# Substitutions in a minibinder against FAD:protein FMN transferase

The target was FAD:protein FMN transferase from Eubacteriaceae: MCPTINKDFFRELADGRIYVDYGPVSMVLSAMKNGVAQPSLCAAHAQAIPRILEEIAEARDQLCRYPGEIDGQGLWGLPLEMLETVRRVDEPTLTPMATVAGTVADGVADQLFKEDVDTVIVNNGGDIALRLRRGASIRMGILPNLAAGQITQTITLTEEDGIGGVCTSGLGGRSFTRGIANAVTVLSKRCMIADACATHLANTSYVACDGVITARAGDMQRESDIAELQVVTQVGVLSDGVRQKSLKQIEAEAVRQARMGNVAAVFADVGGTAMAWRPNEV

The starting design was a 64-residue minibinder: MKKKNIFFVFDEGELALLVKSDIKKLKKAMLEVWELESKYDLNNLTDEEAQEIFKKALEIFEKY

Predicted complex (target, then binder):
Amino acid sequence: MCPTINKDFFRELADGRIYVDYGPVSMVLSAMKNGVAQPSLCAAHAQAIPRILEEIAEARDQLCRYPGEIDGQGLWGLPLEMLETVRRVDEPTLTPMATVAGTVADGVADQLFKEDVDTVIVNNGGDIALRLRRGASIRMGILPNLAAGQITQTITLTEEDGIGGVCTSGLGGRSFTRGIANAVTVLSKRCMIADACATHLANTSYVACDGVITARAGDMQRESDIAELQVVTQVGVLSDGVRQKSLKQIEAEAVRQARMGNVAAVFADVGGTAMAWRPNEV
Amino acid sequence: MKKKNIFFVFDEGELALLVKSDIKKLKKAMLEVWELESKYDLNNLTDEEAQEIFKKALEIFEKY
């Protein structure tokens, strides 16, 4: 840890959670023991965030490449896990940097979960790492479409569910997407996996049609890790046929990813049409 | 302004809200939302309170 700089970038919220503002990171750390917030533990582990980011940045040369172009030499720790994660997703254009938000959340959550706590929630700008002991539970509201203006579903997670991450991608974010979905939310055993899968599944939502405009990512953002790829810049009114085709593409890939152990649940919205998918659903 | 899905965590968790914006505005909005959340008992949040937090959070993000 870098002790002299760390304390200037985080502070306690009134409820005992720790808010962190460090470079590109805006995150909230929560740890509980028997319903009691653990702000001192959260603050102690917030101090690890600069080193986590530094380790990822030191590996950036490899992590910004397509998986087939990376040999992995000299990678260890979280950078190596990022590479292994995108290799498991098995998408040639998904760089390890696509998992960075989820990876930072996982890194903090795993350190916190070594403490005597039963619940850890690390929310890195909406990419959420979760850790639960036996007996602990959380309830999560799902909002697949902000235009609906209210929470439409809730789910309860316990340790037995094996969920460690919840991440969202799509047109609604600041990150580029190659797809047309407003949002694709993925639940996975780890946040880095959910982050990679949310990005990938959102990309699979693409359907060529009138009203969908693309541009080269590098023309939009010069330092993009996918600079040569086409990204979606505009989505007009989608016909029902396009919406259904898009959702079927997402579902088909969700099935494939679930068989590989990468996806536990998916919630998606394409053009205002919502879908929820889980293994063994009818 | 584009917006992402929002996740709310009840009972033993916390509510989370993600809204698209530039990085400075996003950080301000998220902090305001998390301060709003801290006024509630997130471990015993009713469905009505969750909807109230969500609607106030949307108003916060719309300012930015």

The site was mostly strands and loops. The binder's second helix lay across the target's Arg11, Arg17, Tyr19, Asp21 and Ser26 to Val28, while its third reached the target's Arg139 and the loop around Ile151. All structures and binding effects here, however plausible, were computed rather than measured. Substitutions refer to the binder, and each mutant was made from and compared with the best design so far, the working design.

## K27E/S38T

Lys27 formed a salt bridge with the target's Asp21 and a hydrogen bond to its Gly23 backbone; Ser38 rested against the target's Ala14 and Asp15. Predicted affinity fell, and no reliable pose emerged. Glutamate probably repelled Asp21, though threonine's branching may also have mattered.

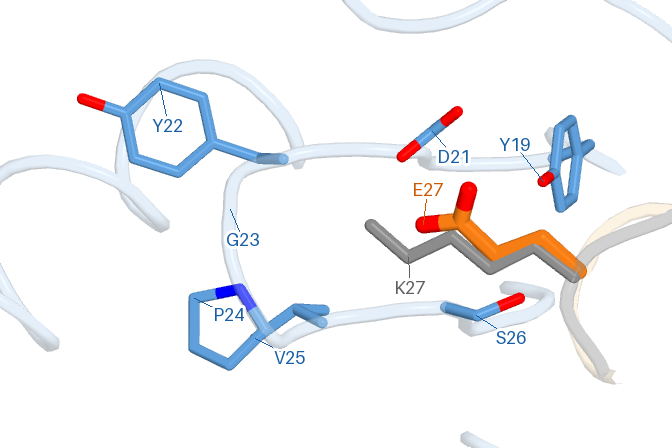
K27E laid onto the earlier pose near target Asp21 and Gly23, with the old side chain gray, the new one orange and target residues blue. In every panel, a dashed line is a polar contact in that particular model; the discussion ignores those that don't recur across predictions.

## K2F/L18Q/L31F

Lys2 and Leu18 had no steady contacts, while Leu31 lay against the target's Arg11 and Tyr19. Predicted binding hardly changed. Phe31 kept both partners, Phe2 met the target's Gly135, and Gln18 grazed its Leu146. The pose shifted, adding contacts but breaking Glu35's salt bridge to the target's Arg11, so gains and losses may have cancelled.

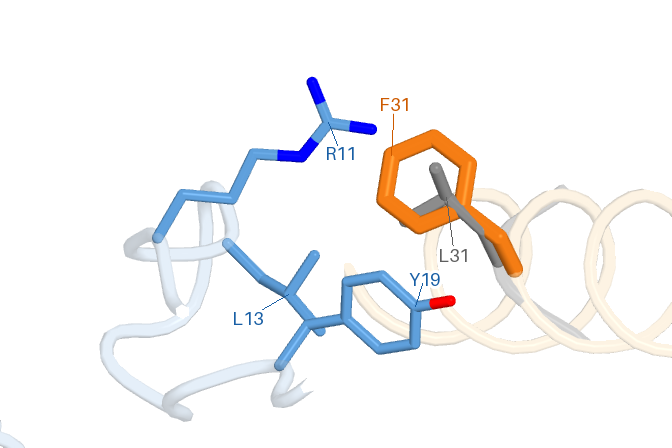
L31F with target Arg11, Leu13 and Tyr19.

## S38Q/D47Y

Ser38 sat against the target's Ala14 and Asp15, and Asp47 paired with the target's Arg139. This mutant was a poorer predicted binder and could not be placed with confidence. Tyrosine removed the charge that suited Arg139, and glutamine may have been too long for serine's space.

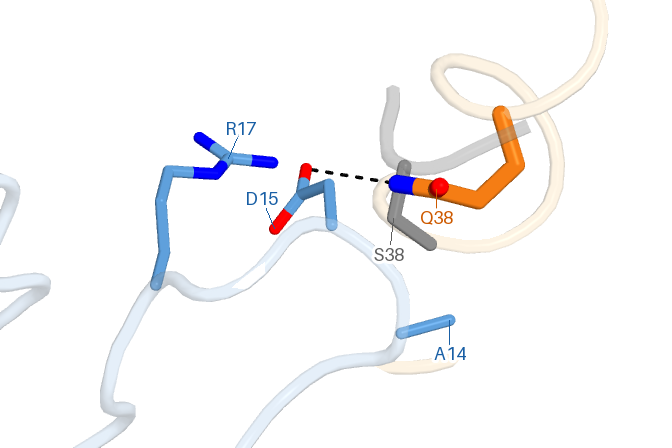
S38Q with target Ala14, Asp15 and Arg17.

## D11R/D22E/Q51F

Asp11 had no steady partner, and Asp22 only brushed the target's Arg174. Gln51 touched the target's Gln150 and Ile151, hydrogen-bonding to the latter's backbone. The mutant was predicted to bind worse, with an uncertain pose. A bulky ring at 51 or the charge reversal at 11 could have been responsible.

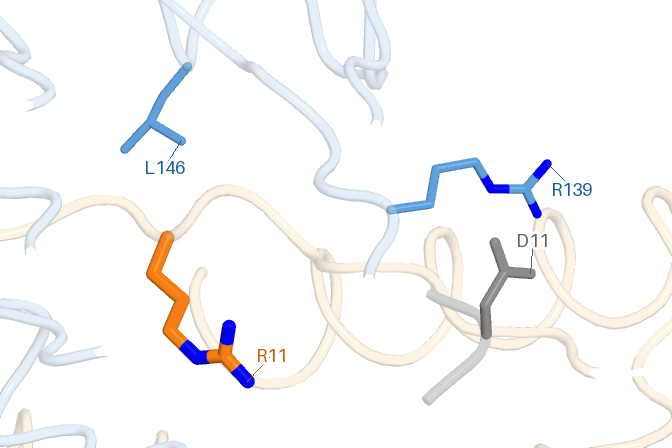
D11R laid onto the earlier pose, with target Arg139 and Leu146.

## K2R/I6D

Both positions lay in the binder's opening loop, where Lys2 had no steady contact and Ile6 grazed the target's Gly141. The pair was predicted to stabilize the complex greatly and became the working design.

Arg2 still had no steady partner, but Asp6 formed a salt bridge with the target's Arg139. Nearby, Val9 gained backbone pairing with Arg139 and contact with the target's Ile121, and Phe7 met the target's Met32. Leu31 lost touch with the target's Arg11. The new charge pair probably helped seat this segment along the target's strand, although neither substitution was tested alone.

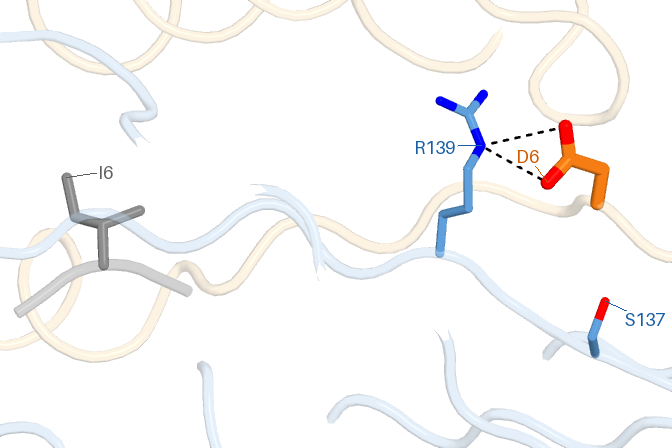
I6D with target Ser137 and Arg139, the old binder laid onto the new pose.

## D6E/E37K/S38V

Asp6 and Glu37 formed salt bridges with the target's Arg139 and Arg17, respectively, and Ser38 adjoined its Ala14 and Asp15. Predicted affinity fell sharply, leaving no trustworthy pose. Lysine facing Arg17 was a likely cause, but the longer acid at 6 and branched valine at 38 could have contributed.

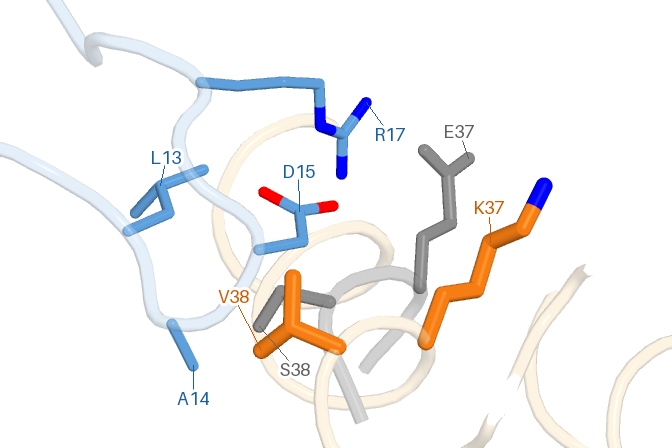
E37K and S38V laid onto the earlier pose, with target Ala14, Asp15 and Arg17.

## N5S/K27I

Asn5 touched the target's Ala136 and hydrogen-bonded through its backbone to the target's Ser137. Lys27 still engaged the target's Asp21, Gly23 and Ser26. By the model, this mutant was far less likely to bind, and its placement was unresolved. Serine could in principle keep backbone bonds, whereas isoleucine could not replace lysine's polar contacts, making K27I the stronger suspect.

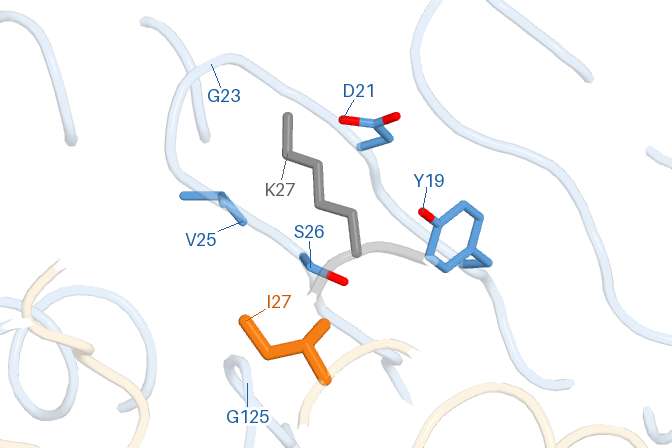
K27I laid onto the earlier pose, with target Asp21, Gly23 and Ser26.

## F7Y/S21K

Phe7 lay against the target's Met32 and Ile121 and paired with its Arg139 backbone. Ser21 engaged the target's Gly172 to Arg174 loop. Predicted affinity held level, so the pair was not adopted here. Tyr7 kept the ring's contacts, and Lys21 reached the target's Ser175 and Phe176 in place of Arg174, apparently an even trade.

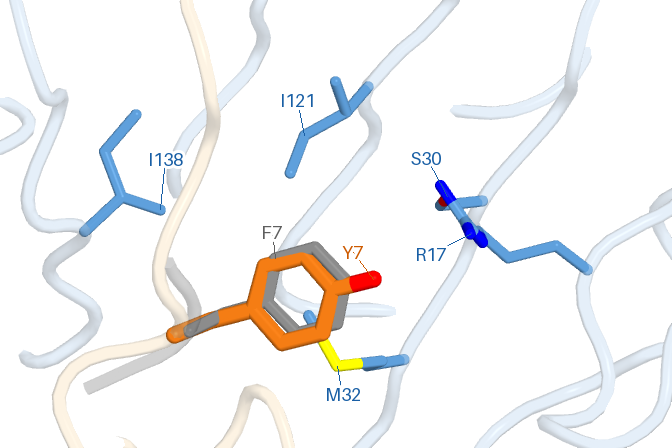
F7Y with target Met32 and Ile121.

## F8N/E37D

Phe8, on the binder's strand, covered the target's Arg139, Gly141 and Ile151, while Glu37 paired with the target's Arg17. These substitutions were predicted to destabilize the complex severely. Asn8 only skimmed Arg139. Asp37 kept the salt bridge but sat near the target's like-charged Asp15, and Leu45 lost its backbone bond to Arg139. Lost nonpolar cover and added repulsion were both plausible causes.

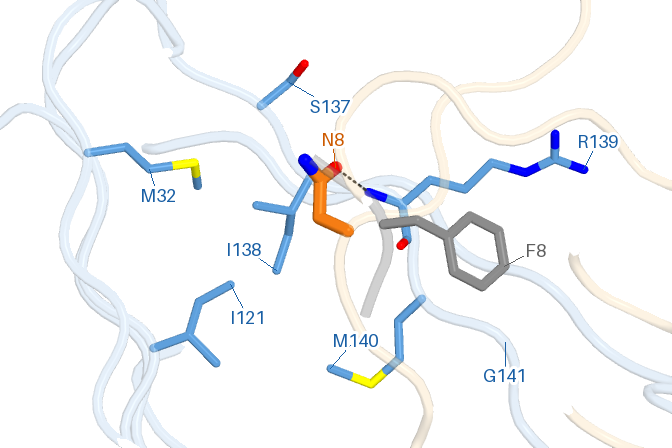
F8N with target Arg139, Met140 and Gly141.

## D11N/E14A/L18K

Asp11 paired with the target's Gly141 backbone and touched its Ile142. Glu14 and Leu18 contacted the target's Leu146, with Glu14 also near its like-charged Asp269. The mutant was predicted to bind about equally well. Asn11 retained the backbone bond, and Ala14 and Lys18 both kept Leu146. Removing the possible repulsion brought no net benefit in this combination.

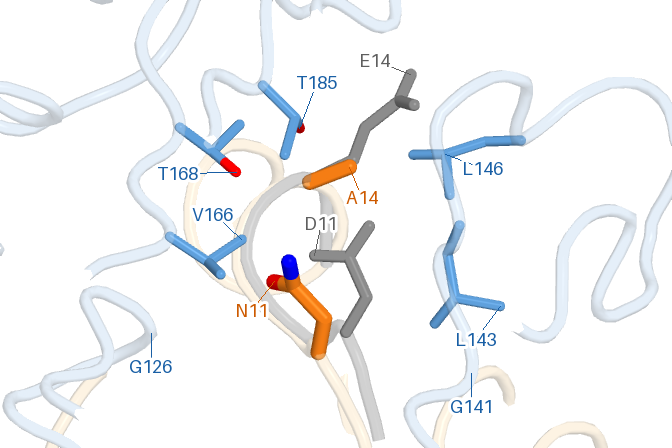
D11N and E14A with target Gly141, Leu143 and Leu146.

## A16V/S21E

Ala16 lightly touched the target's Gly125, and Ser21 hydrogen-bonded to the backbone of the target's Gly172 and Gly173. The result was a much poorer predicted binder without a dependable pose. Valine may have crowded the interface, or glutamate may have suited backbone carbonyls poorly, unlike the hydrogen-bond donors serine and lysine.

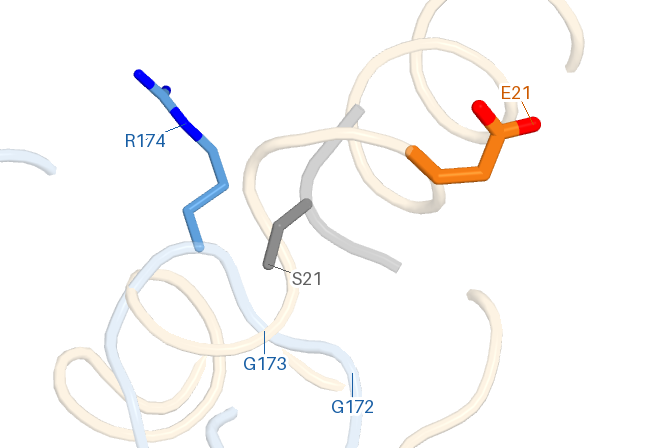
S21E laid onto the earlier pose, with target Gly172, Gly173 and Arg174.

## F10M/K27A

Phe10 rested on the target's Ile151, and Lys27 bridged to its Asp21. Predicted affinity dropped steeply, and the model found no convincing arrangement. Another loss after replacing Lys27 suggested that its charge mattered, though the missing ring at 10 may have added to the cost.

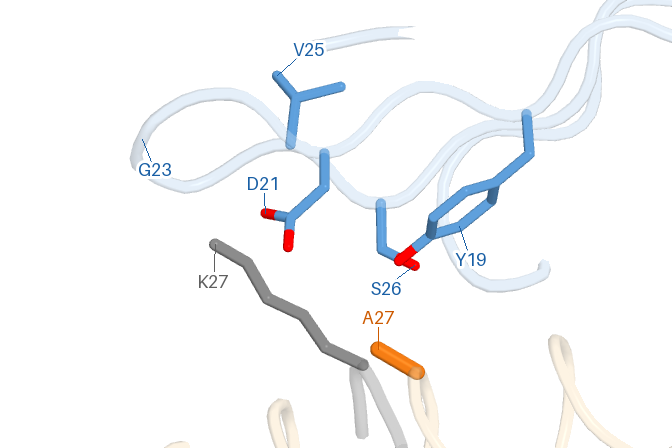
K27A laid onto the earlier pose, with target Asp21, Gly23 and Ser26.

## L31M/Q51M

Leu31 touched the target's Tyr19, and Gln51 hydrogen-bonded to the target's Ile151 backbone. The mutant was predicted to bind worse. Met31 kept Tyr19, while Met51 lay against the target's Gln150 and Ile151 without the hydrogen bond. As with phenylalanine, a nonpolar side chain at 51 may have been a poor match for exposed backbone.

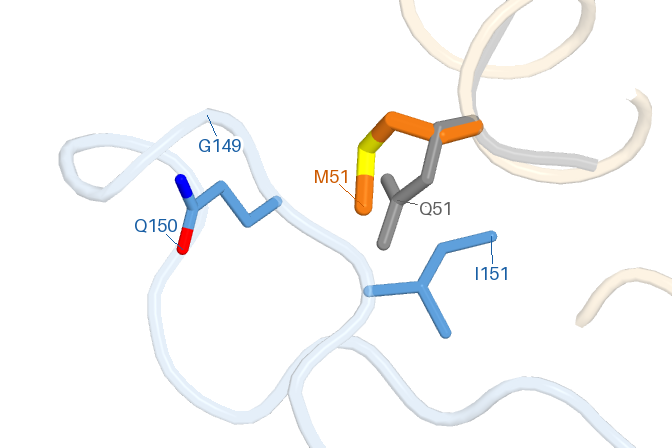
Q51M with target Gly149, Gln150 and Ile151.

## F8L/E35H/F54M

Phe8 and Phe54 both contacted the target's Ile151, with Phe54 also covering its Leu143, Gly149 and Gln150. Glu35 paired with the target's Arg11. The model made binding far less likely. Leu8 lost Ile151, Met54 kept only that residue, and His35 merely brushed the target's Leu13. Smaller nonpolar side chains apparently could not replace the rings, although the lost salt bridge confounded this reading.

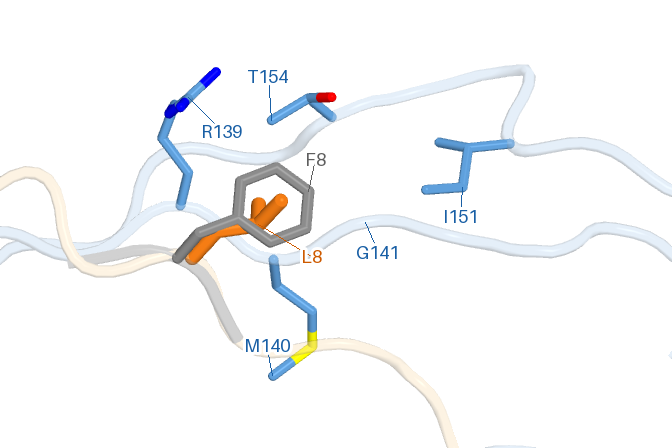
F8L with target Arg139, Met140 and Ile151.

## K3T/N5I/W34G

Lys3 had no steady contact, and Asn5 bonded to the target's Ser137. Trp34 spread over the target's Tyr19, Ser26 to Val28 and Asn123. Predicted affinity was essentially unchanged. Gly34 retained only the backbone bond to the target's Arg17, Ile5 kept a bond to Ser137, and Thr3 remained free. Asp11 gained hydrogen bonds to the target's Thr168 and Thr185, which may have compensated, but the contacts did not fully explain tolerating so large a loss.

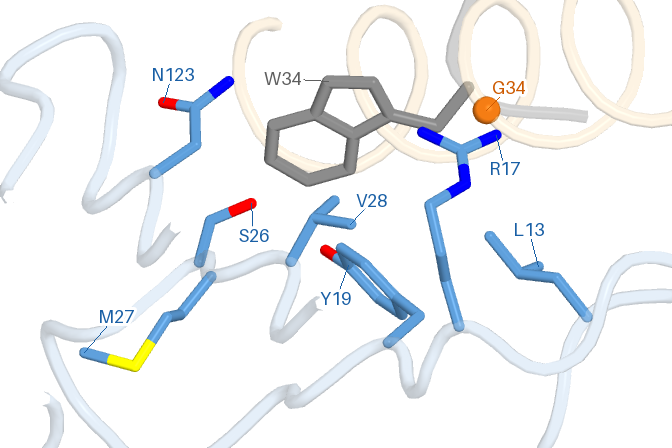
W34G with target Tyr19, Ser26, Met27 and Val28.

## E14A/Q51D

Glu14 contacted the target's Asn145, Leu146 and Ala183 near its Asp269, and Gln51 bonded to the target's Ile151 backbone. This was neither a better nor a poorer predicted binder. Ala14 touched the target's Leu143 and Leu146, while Asp51 only grazed its Gln150 and Ile151. Either the hydrogen bond was dispensable when 51 stayed polar, or E14A offset its loss.

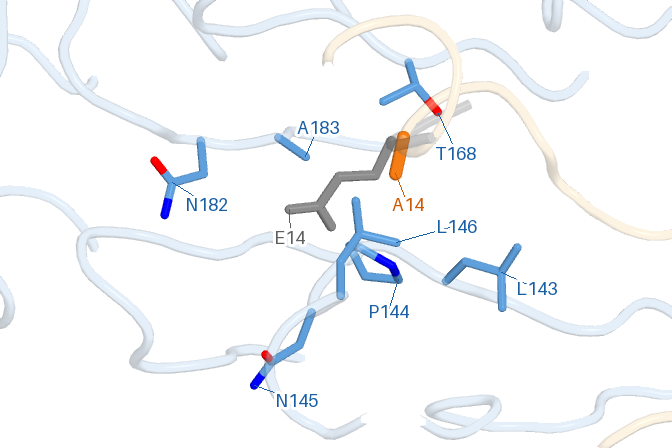
E14A with target Leu143, Asn145, Leu146 and Ala183.

## F7Y/E14A/S21K

Phe7 lay on the target's Met32 and Ile121, Glu14 sat near its Asp269, and Ser21 held its Gly172 loop. Predicted affinity rose, and this mutant became the working design. Tyr7 preserved the ring's contacts, Ala14 kept the target's Leu146, and Lys21 lay along the target's Gly173, Arg174 and Phe176. Since F7Y/S21K had made no difference, E14A appeared to tip the balance, perhaps by relieving repulsion, though it had brought no gain in other combinations.

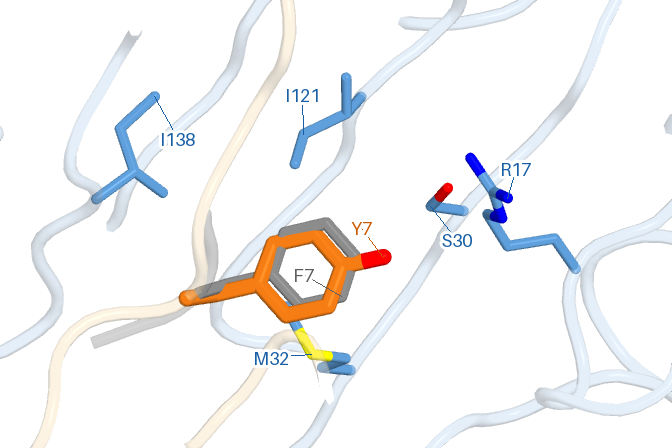
F7Y with target Met32 and Ile121.

## What the target wants from a binder

The best design carried K2R/I6D/F7Y/E14A/S21K and was predicted to bind far better than the start, with a confidently modelled interface: MRKKNDYFVFDEGALALLVKKDIKKLKKAMLEVWELESKYDLNNLTDEEAQEIFKKALEIFEKY

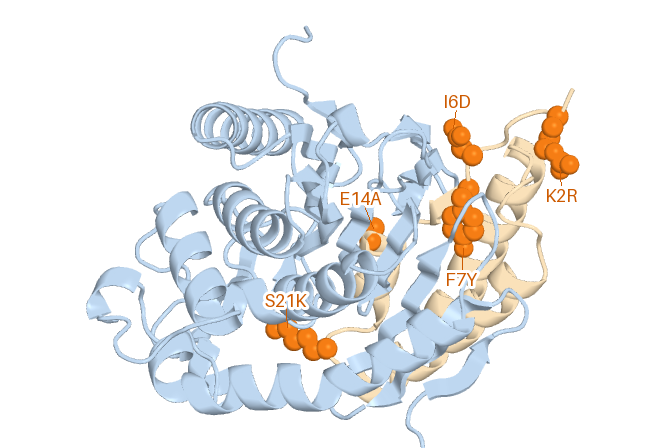
The final complex, target pale blue and binder pale orange, with side chains that differ from the start as orange spheres.

The predictions favored a binder segment paired along the target's Arg139 to Gly141, with aspartate at 6, aromatic rings at 7 and 8, and Val9 against the target's Ile121. Phe54 supplied further cover around the target's Ile151. They also favored complementary charges: Lys27 for the target's Asp21, Glu37 for its Arg17 and Asp47 for its Arg139. Alanine at 14 worked alongside Tyr7 and Lys21, and Trp34 was replaceable in one combination despite its broad footprint.

The predictions argued against replacing Lys27 or Phe8, enlarging Ser38, putting lysine or aspartate at 37, an acid at 21, or a nonpolar side chain at 51. Every mutant combined substitutions, so each of these preferences remained an inference.